# Design review: a nanobody against a *Sphaerisporangium* NTF2 family protein

Target, a nuclear transport factor 2 family protein or one domain of it: MDVIERYFQVAQRQDHEGVAACFSEDGVVVDEGRAYRGRPEIQGWREATAGTWTYTVTVLDTEHLGGQEYKAHTLVRGDFPGGEVKLTFRFTLRDGLIARLHIGEQP

Starting nanobody: DVQLVESGGGLVQPGGSLRLSCAASGDISSIAIMGWYRQAPGKQRELVATISNTGYTNYADSVKGRFTISRDNAKNTVYLQMNSLRPEDTAVYYCNAMKFYLNRPPDEYWGQGTLVTVSS

Here is the predicted structure of the unmutated complex.
Amino acid sequence: MDVIERYFQVAQRQDHEGVAACFSEDGVVVDEGRAYRGRPEIQGWREATAGTWTYTVTVLDTEHLGGQEYKAHTLVRGDFPGGEVKLTFRFTLRDGLIARLHIGEQP
Amino acid sequence: DVQLVESGGGLVQPGGSLRLSCAASGDISSIAIMGWYRQAPGKQRELVATISNTGYTNYADSVKGRFTISRDNAKNTVYLQMNSLRPEDTAVYYCNAMKFYLNRPPDEYWGQGTLVTVSS
């Protein structure tokens, strides 16, 4: 199971420590201009947001962008206004772990 | 920052039609959901319709079959076609846009509102 696939699986079941473990020790999540660096901050990022919405994330496809960069196009459905959105997850991998994840609206 | 400008409100007789427009400008590339809300005198603001970046639409039960939300990506404009208007549709109609975030509350933006009056 590759690390991108594992990320989505552990995230879906709210395994916040498991999410952080998908990242390198110096891994970074960038969420609309806010950065969370290192596994403790990434775990805290997951834990701090765990009550905002109830939602599911479906990976529609994954695109190799070249080198160690990948893009997952996702469909998010939940109890937020509108009920459904597309989001793009951009992964930079290093040594089989996620070095950087950028979550945004832009492909 | 996002700016929303509504137009198309006015006075119309029962059974008539109006088309509202909402032009979006500014930092609009990350807008995932747009929609229309309305507020009648003495009532809370209520959802009328939304359209997501998938094209998925959602409507309040009170307007289903009469109102249609659509978007024109070339003009960055969202529309509300309101048919078979009734006096109870009288309200100020507000355009809403939302920057959706997976792990925190969304940023919301609102227009100034446009008045729709349905009266004979």
């Amino acid at each position: 199971m590759d690390v991108i696939e594992r990320y989505f699986q552990v995230a879906q079941r709210q395994d916040h420590e498991g999410v952080a473990a998908c990242f390198s020790e110096d891994g970074v999540v960038v969420d609309e201009g806010r950065a969370y660096r290192g596994r403790p901050e990434i775990q805290g990022w997951r834990e701090a947001t765990a009550g905002t919405w109830t939602y599911t994330v479906t990976v529609l496809d994954t695109e190799h962008l070249g080198g160690q960069e990948y893009k997952a196009h996702t469909l998010v459905r939940g109890d937020f206004p509108g009920g459904e959105v597309k989001l793009t997850f951009r992964f930079t991998l290093r040594d089989g772990l996620i070095a950087r994840l950028h979550i945004g609206e832009q492909p | 920052d996002v700016q929303l400008v509504e137009s198309g409100g006015g006075l119309v007789q029962p059974g008539g039609s109006l088309r509202l427009s909402c032009a979006a400008s500014g930092d609009i590339s990350s807008i995932a959901i747009m929609g229309w809300y309305r507020q009648a005198p003495g009532k809370q603001r209520e959802l009328v319709a939304t359209i997501s970046n998938t094209g998925y639409t959602n409507y309040a039960d009170s307007v289903k079959g009469r109102f249609t939300i659509s978007r024109d990506n070339a003009k960055n404009t969202v529309y509300l076609q309101m048919n078979s208007l009734r006096p109870e549709d009288t309200a100020v109609y507000y355009c809403n846009a939302m920057k959706f975030y997976l792990n925190r509350p969304p940023d919301e933006y609102w227009g100034q509102g446009t008045l729709v009056t349905v009266s004979s």

The site spans the target's E84–L87 strand, the nearby F80 loop, hydrophobic W45, W53, Y55 and F89, and charged D31, E32 and R34. Initially, the binder's CDR2 lies along that strand, CDR1 touches F80 and V85, and CDR3 reaches the hydrophobic residues. Numbering is sequential along each chain, not by an antibody scheme. All structures and outcomes come from computation and may not reflect real binding.

## 1. R104->Y

Computed against the starting design, R104->Y is flat for binding. This CDR3 arginine sits against the target's R34, a like charge. Tyrosine keeps the packing without the charge, and neighbouring binder residues gain contacts with target D31. The contacts do not explain why no benefit follows.

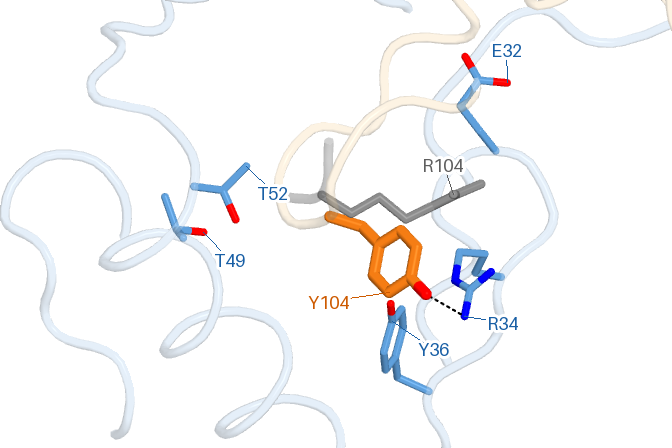
R104->Y near target E32, R34 and Y36, with the old side chain gray, the new one orange and target residues blue. The close-ups each come from a single predicted structure, whose polar contacts are dashed; some don't hold up in repeat predictions, and the text doesn't count them.

## 2. A32->H and R104->S

My read on A32->H with R104->S is a predicted gain in affinity. In CDR1, alanine touches only target V85, while histidine adds packing on L87 and E32 and a hydrogen bond to E32. S104 hydrogen-bonds to target R34, which also gains a salt bridge with binder D107. Either substitution could be responsible, and both carry forward.

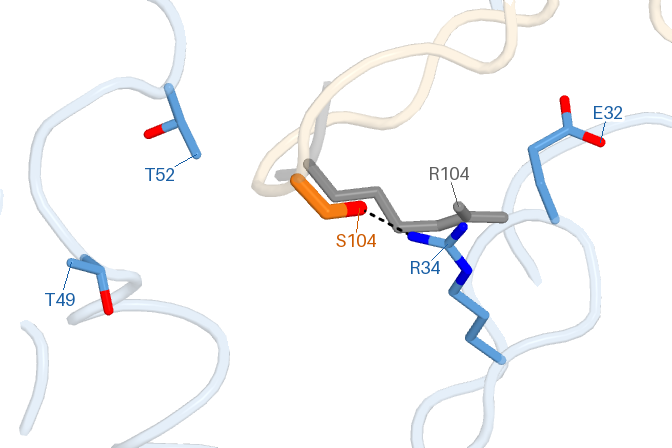
R104->S near target E32, R34, T49 and T52.

## 3. I33->H and N53->E

Together, I33->H and N53->E weaken predicted binding. In the running best, I33 in CDR1 rests on target F80, G82 and V85, and N53 in CDR2 hydrogen-bonds to the target's K86 backbone. The variant has no reliable placement, so its contacts cannot be read and neither substitution can be singled out.

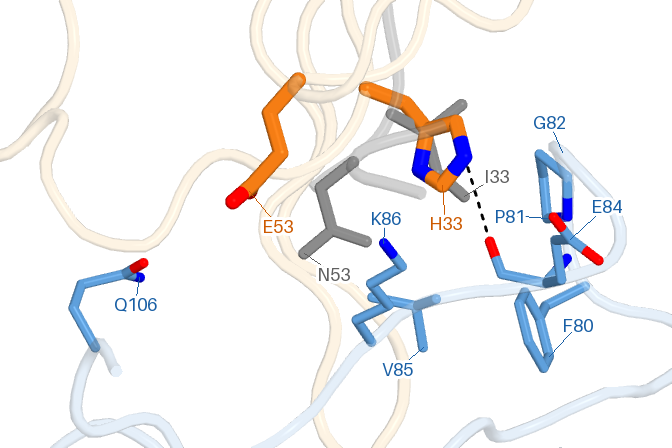
I33->H and N53->E near target F80, V85 and K86.

## 4. T54->S and N103->G

In the variant with T54->S and N103->G, modelled recognition of the target is better. Serine in CDR2 keeps the hydrogen bond to target E84 with less packing. In CDR3, glycine gives up asparagine's contacts with target W45 and Y55 and makes a backbone hydrogen bond to D31. The loop may settle more easily, though this pair cannot apportion credit. Both are kept.

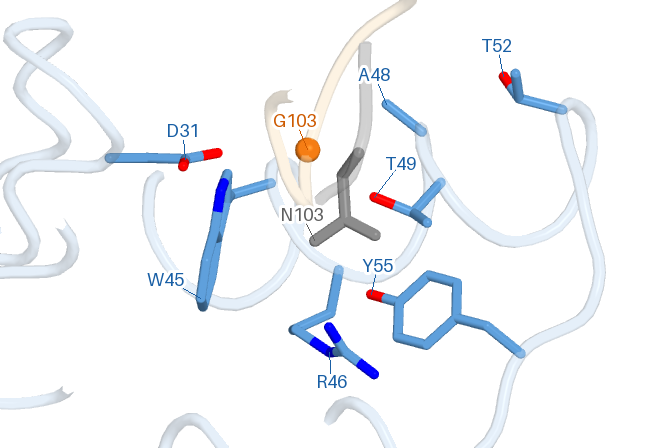
N103->G near target D31, W45, T49 and Y55.

## 5. Y56->R

The Y56->R variant's predicted affinity rises above the running best. Tyrosine at this CDR2 position only packs on target E84. Arginine adds a salt bridge, and binder N58 gains a hydrogen bond to the target's G82 backbone. Complementing E84 apparently outweighs approaching the target's positive R77. R56 is retained.

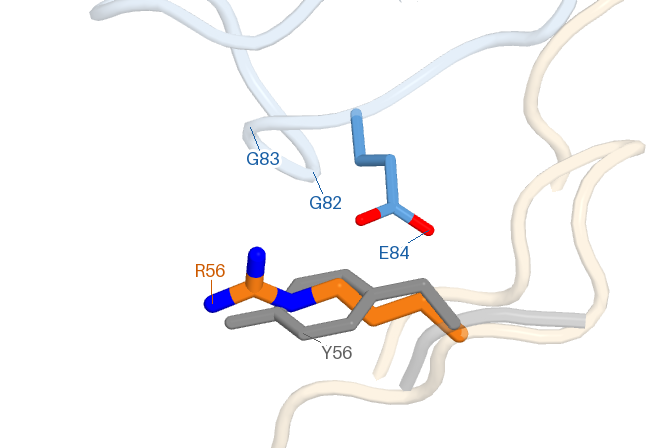
Y56->R beside target G82, G83 and E84.

## 6. S54->Y

Computed against the running best, S54->Y is negative for binding. Tyrosine still hydrogen-bonds to target E84, but binder S52 and N53 lose their hydrogen bonds to the backbone of target E84 and K86. The ring probably pushes CDR2 off the strand.

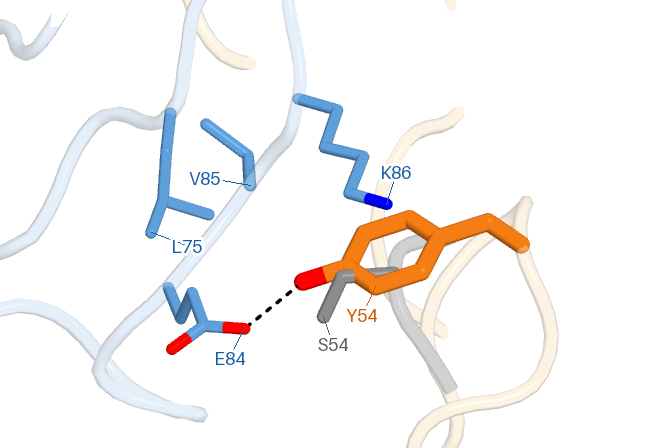
S54->Y beside target L75, E84, V85 and K86.

## 7. G103->L

For G103->L, the prediction is a loss in affinity. Leucine trades the backbone bond to target D31 for one to T49 and packs on W45, R46 and T49. Meanwhile, binder L102 loses its packing on W45, and binder H32 its packing on target E32. The added bulk seems to displace useful contacts.

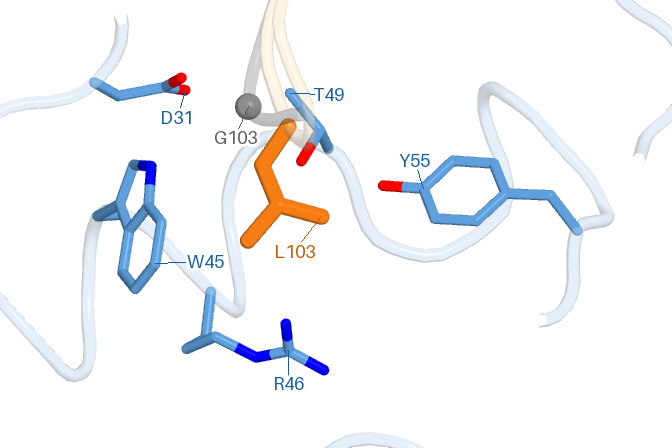
G103->L among target D31, W45, R46 and T49.

## 8. S104->G

S104->G improves predicted binding. Serine's hydrogen bond to target R34 disappears, and glycine only grazes target A48, T49, T52 and W53. These contacts do not explain the gain, though a second glycine may let CDR3 turn with less strain. G104 joins the running best.

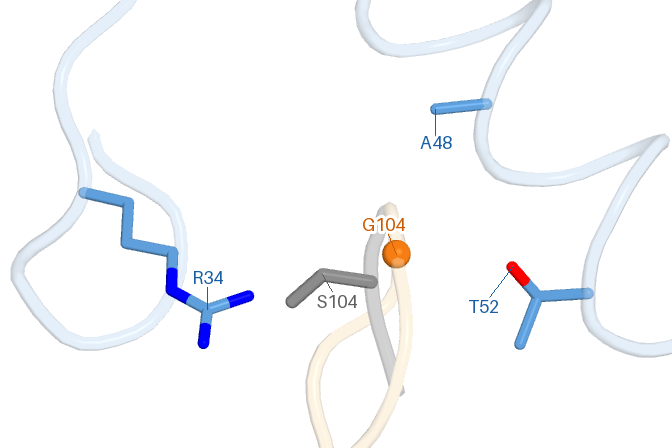
S104->G near target R34, A48 and T52.

## 9. R56->K

In the R56->K variant, modelled recognition is essentially intact. Lysine packs on target E84, with neither arginine's salt bridge nor its close approach to target R77. Positive charge near E84 may matter more than one particular bridge. R56 stays.

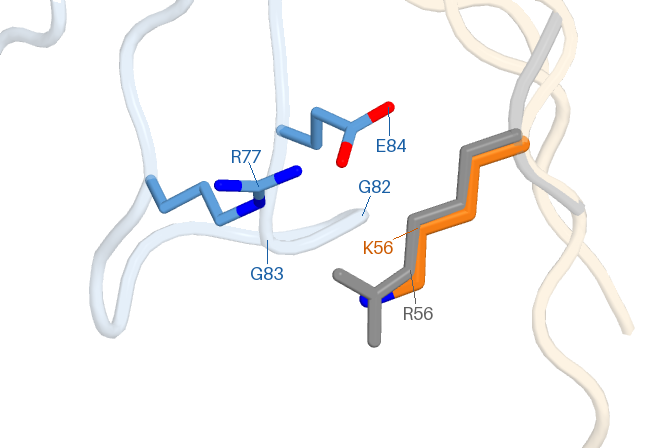
R56->K near target R77, G82 and E84.

## 10. R56->Y and G103->N

With R56->Y and G103->N, predicted affinity sinks far below the running best. Restoring these starting residues removes the salt bridge to target E84 and swaps glycine's bond to target D31 for packing on W45 and T49. Binder S30 and L102 also lose hydrogen bonds to target E32 and T49, respectively. Variant 5 suggests that position 56 accounts for part of the drop.

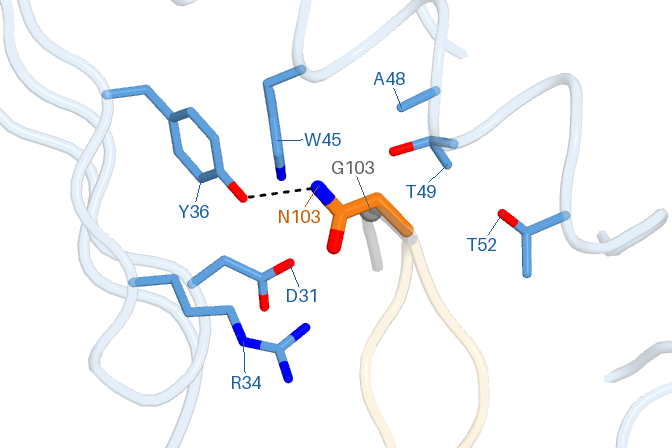
G103->N near target D31, W45 and T49.

## 11. P106->G

Computed against the running best, P106->G is negative for binding. This CDR3 proline packs on target W53, which glycine scarcely reaches. Proline suits an aromatic surface and restrains the backbone, so both packing and rigidity may be lost.

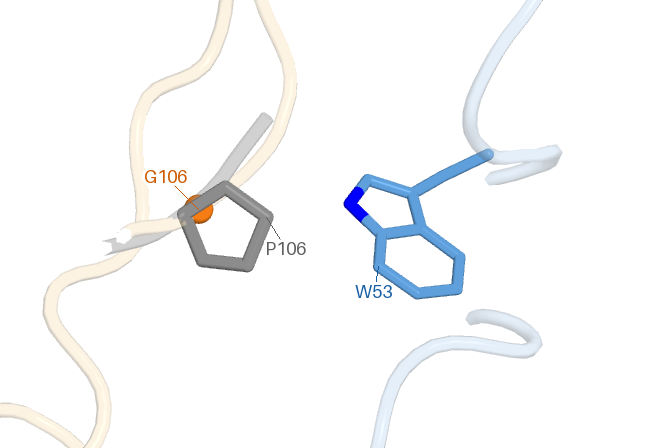
P106->G beside target W53.

## 12. G103->A and D107->Y

My read on G103->A with D107->Y is a large predicted loss in affinity. Alanine keeps the backbone bond to target D31, but tyrosine forfeits the salt bridge to target R34 and finds no stable partner. Elsewhere in CDR3, Y101 loses packing on target D31, and L102 loses contacts with W45 and the hydrogen bond to Y55. Lost charge pairing, crowding or both could be responsible.

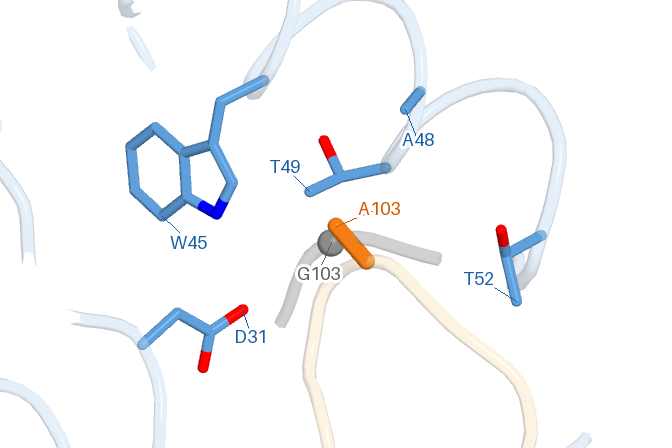
G103->A near target D31, W45 and T49.

## 13. G103->R

G103->R weakens predicted binding. Arginine retains the bond to target D31, packs on W45, R46 and T52, and hydrogen-bonds to the target helix backbone. However, it brings positive charge near R46, and binder L102 loses its backbone bond to target T49. Since neutral leucine also fares worse, bulk is a plausible shared cause.

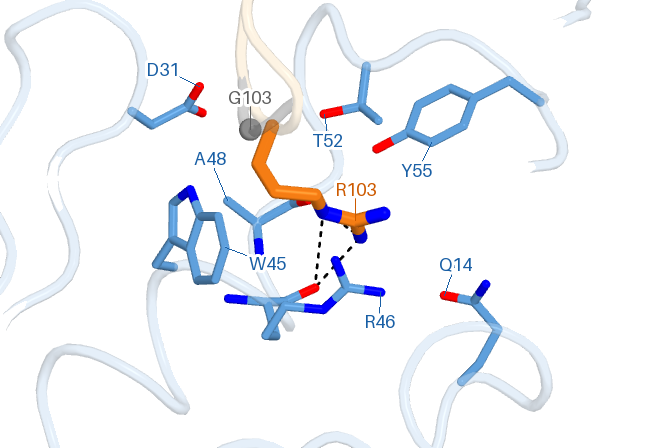
G103->R among target D31, W45, R46 and T52.

## 14. S54->T

In the S54->T variant, modelled recognition is about the same. Threonine keeps the hydrogen bond to target E84 and adds packing on V85 without evident benefit. This suggests that N103->G supplies the gain in variant 4. S54 stays.

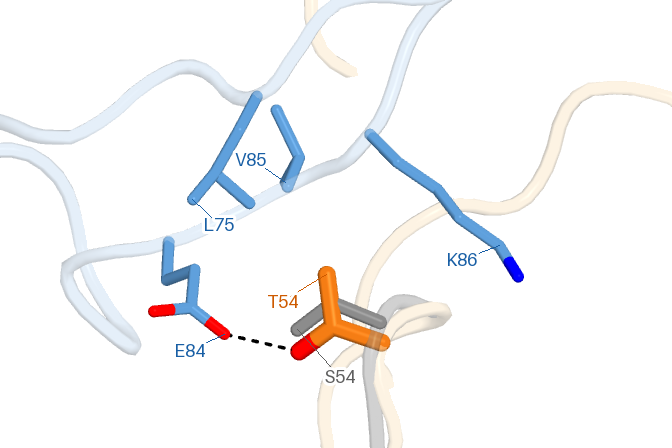
S54->T beside target E84, V85 and K86.

## 15. S54->H

The S54->H variant's predicted affinity falls below the running best. Histidine hydrogen-bonds to target E84 and adds packing on V85, but binder S52 loses its bond to the E84 backbone and binder N53 its packing on target K86. As with tyrosine, a ring appears too large here.

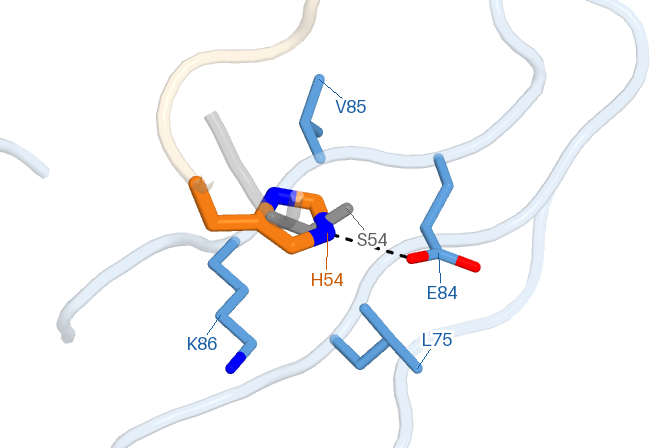
S54->H beside target L75, E84, V85 and K86.

## 16. H32->A and S54->T

Computed against the running best, H32->A with S54->T is negative for binding. Alanine retains only the contact with target V85, losing E32 and L87, and binder S30 also loses its hydrogen bond to target E32. Threonine behaves as in variant 14, where it is neutral alone, so the loss points to removing histidine.

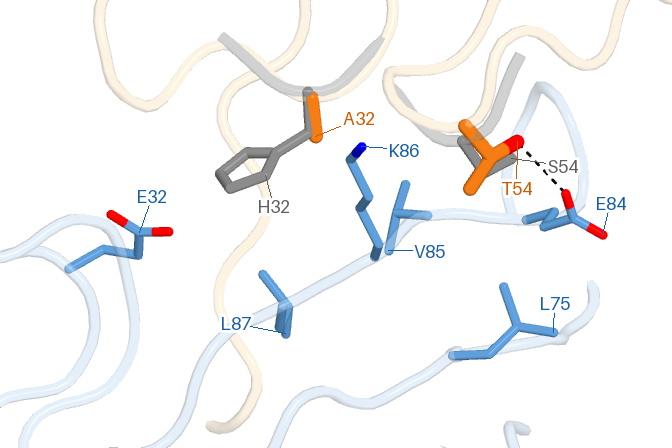
H32->A and S54->T near target E32, E84, V85 and L87.

## The overall best

Variant 8 is the overall best, carrying A32->H, T54->S, Y56->R, N103->G and R104->G. It is predicted to bind far better than the start, with a confidently modelled interface.

Final sequence: DVQLVESGGGLVQPGGSLRLSCAASGDISSIHIMGWYRQAPGKQRELVATISNSGRTNYADSVKGRFTISRDNAKNTVYLQMNSLRPEDTAVYYCNAMKFYLGGPPDEYWGQGTLVTVSS

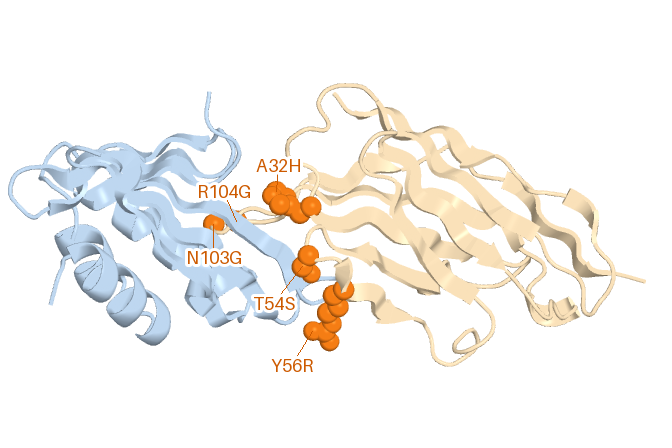
The final complex, with the target pale blue, the binder pale orange and side chains that differ from the start as orange spheres.

## What this target wants

The predicted interface centres on binder F100 and L102, which cover the target's hydrophobic residues, including Y55 and L87, with binder I33 on target F80 and V85. Binder S52 and N53 hydrogen-bond to the backbone of the target's E84–K86 strand. None of these is varied alone, so their importance is inferred from contacts.

On the binder, the predictions favor histidine at 32 to reach target E32 and L87, serine or threonine at 54, and arginine or lysine at 56 facing target E84. In CDR3 they favor glycine at 103 and 104 and proline at 106 against target W53. D107 opposite target R34 looks worth keeping, though it is only replaced as part of a pair.

They disfavor rings at binder position 54, bulky side chains at 103, glycine at 106, and the combination of I33->H with N53->E. Extra contacts from a larger side chain tend not to pay when its neighbours lose theirs.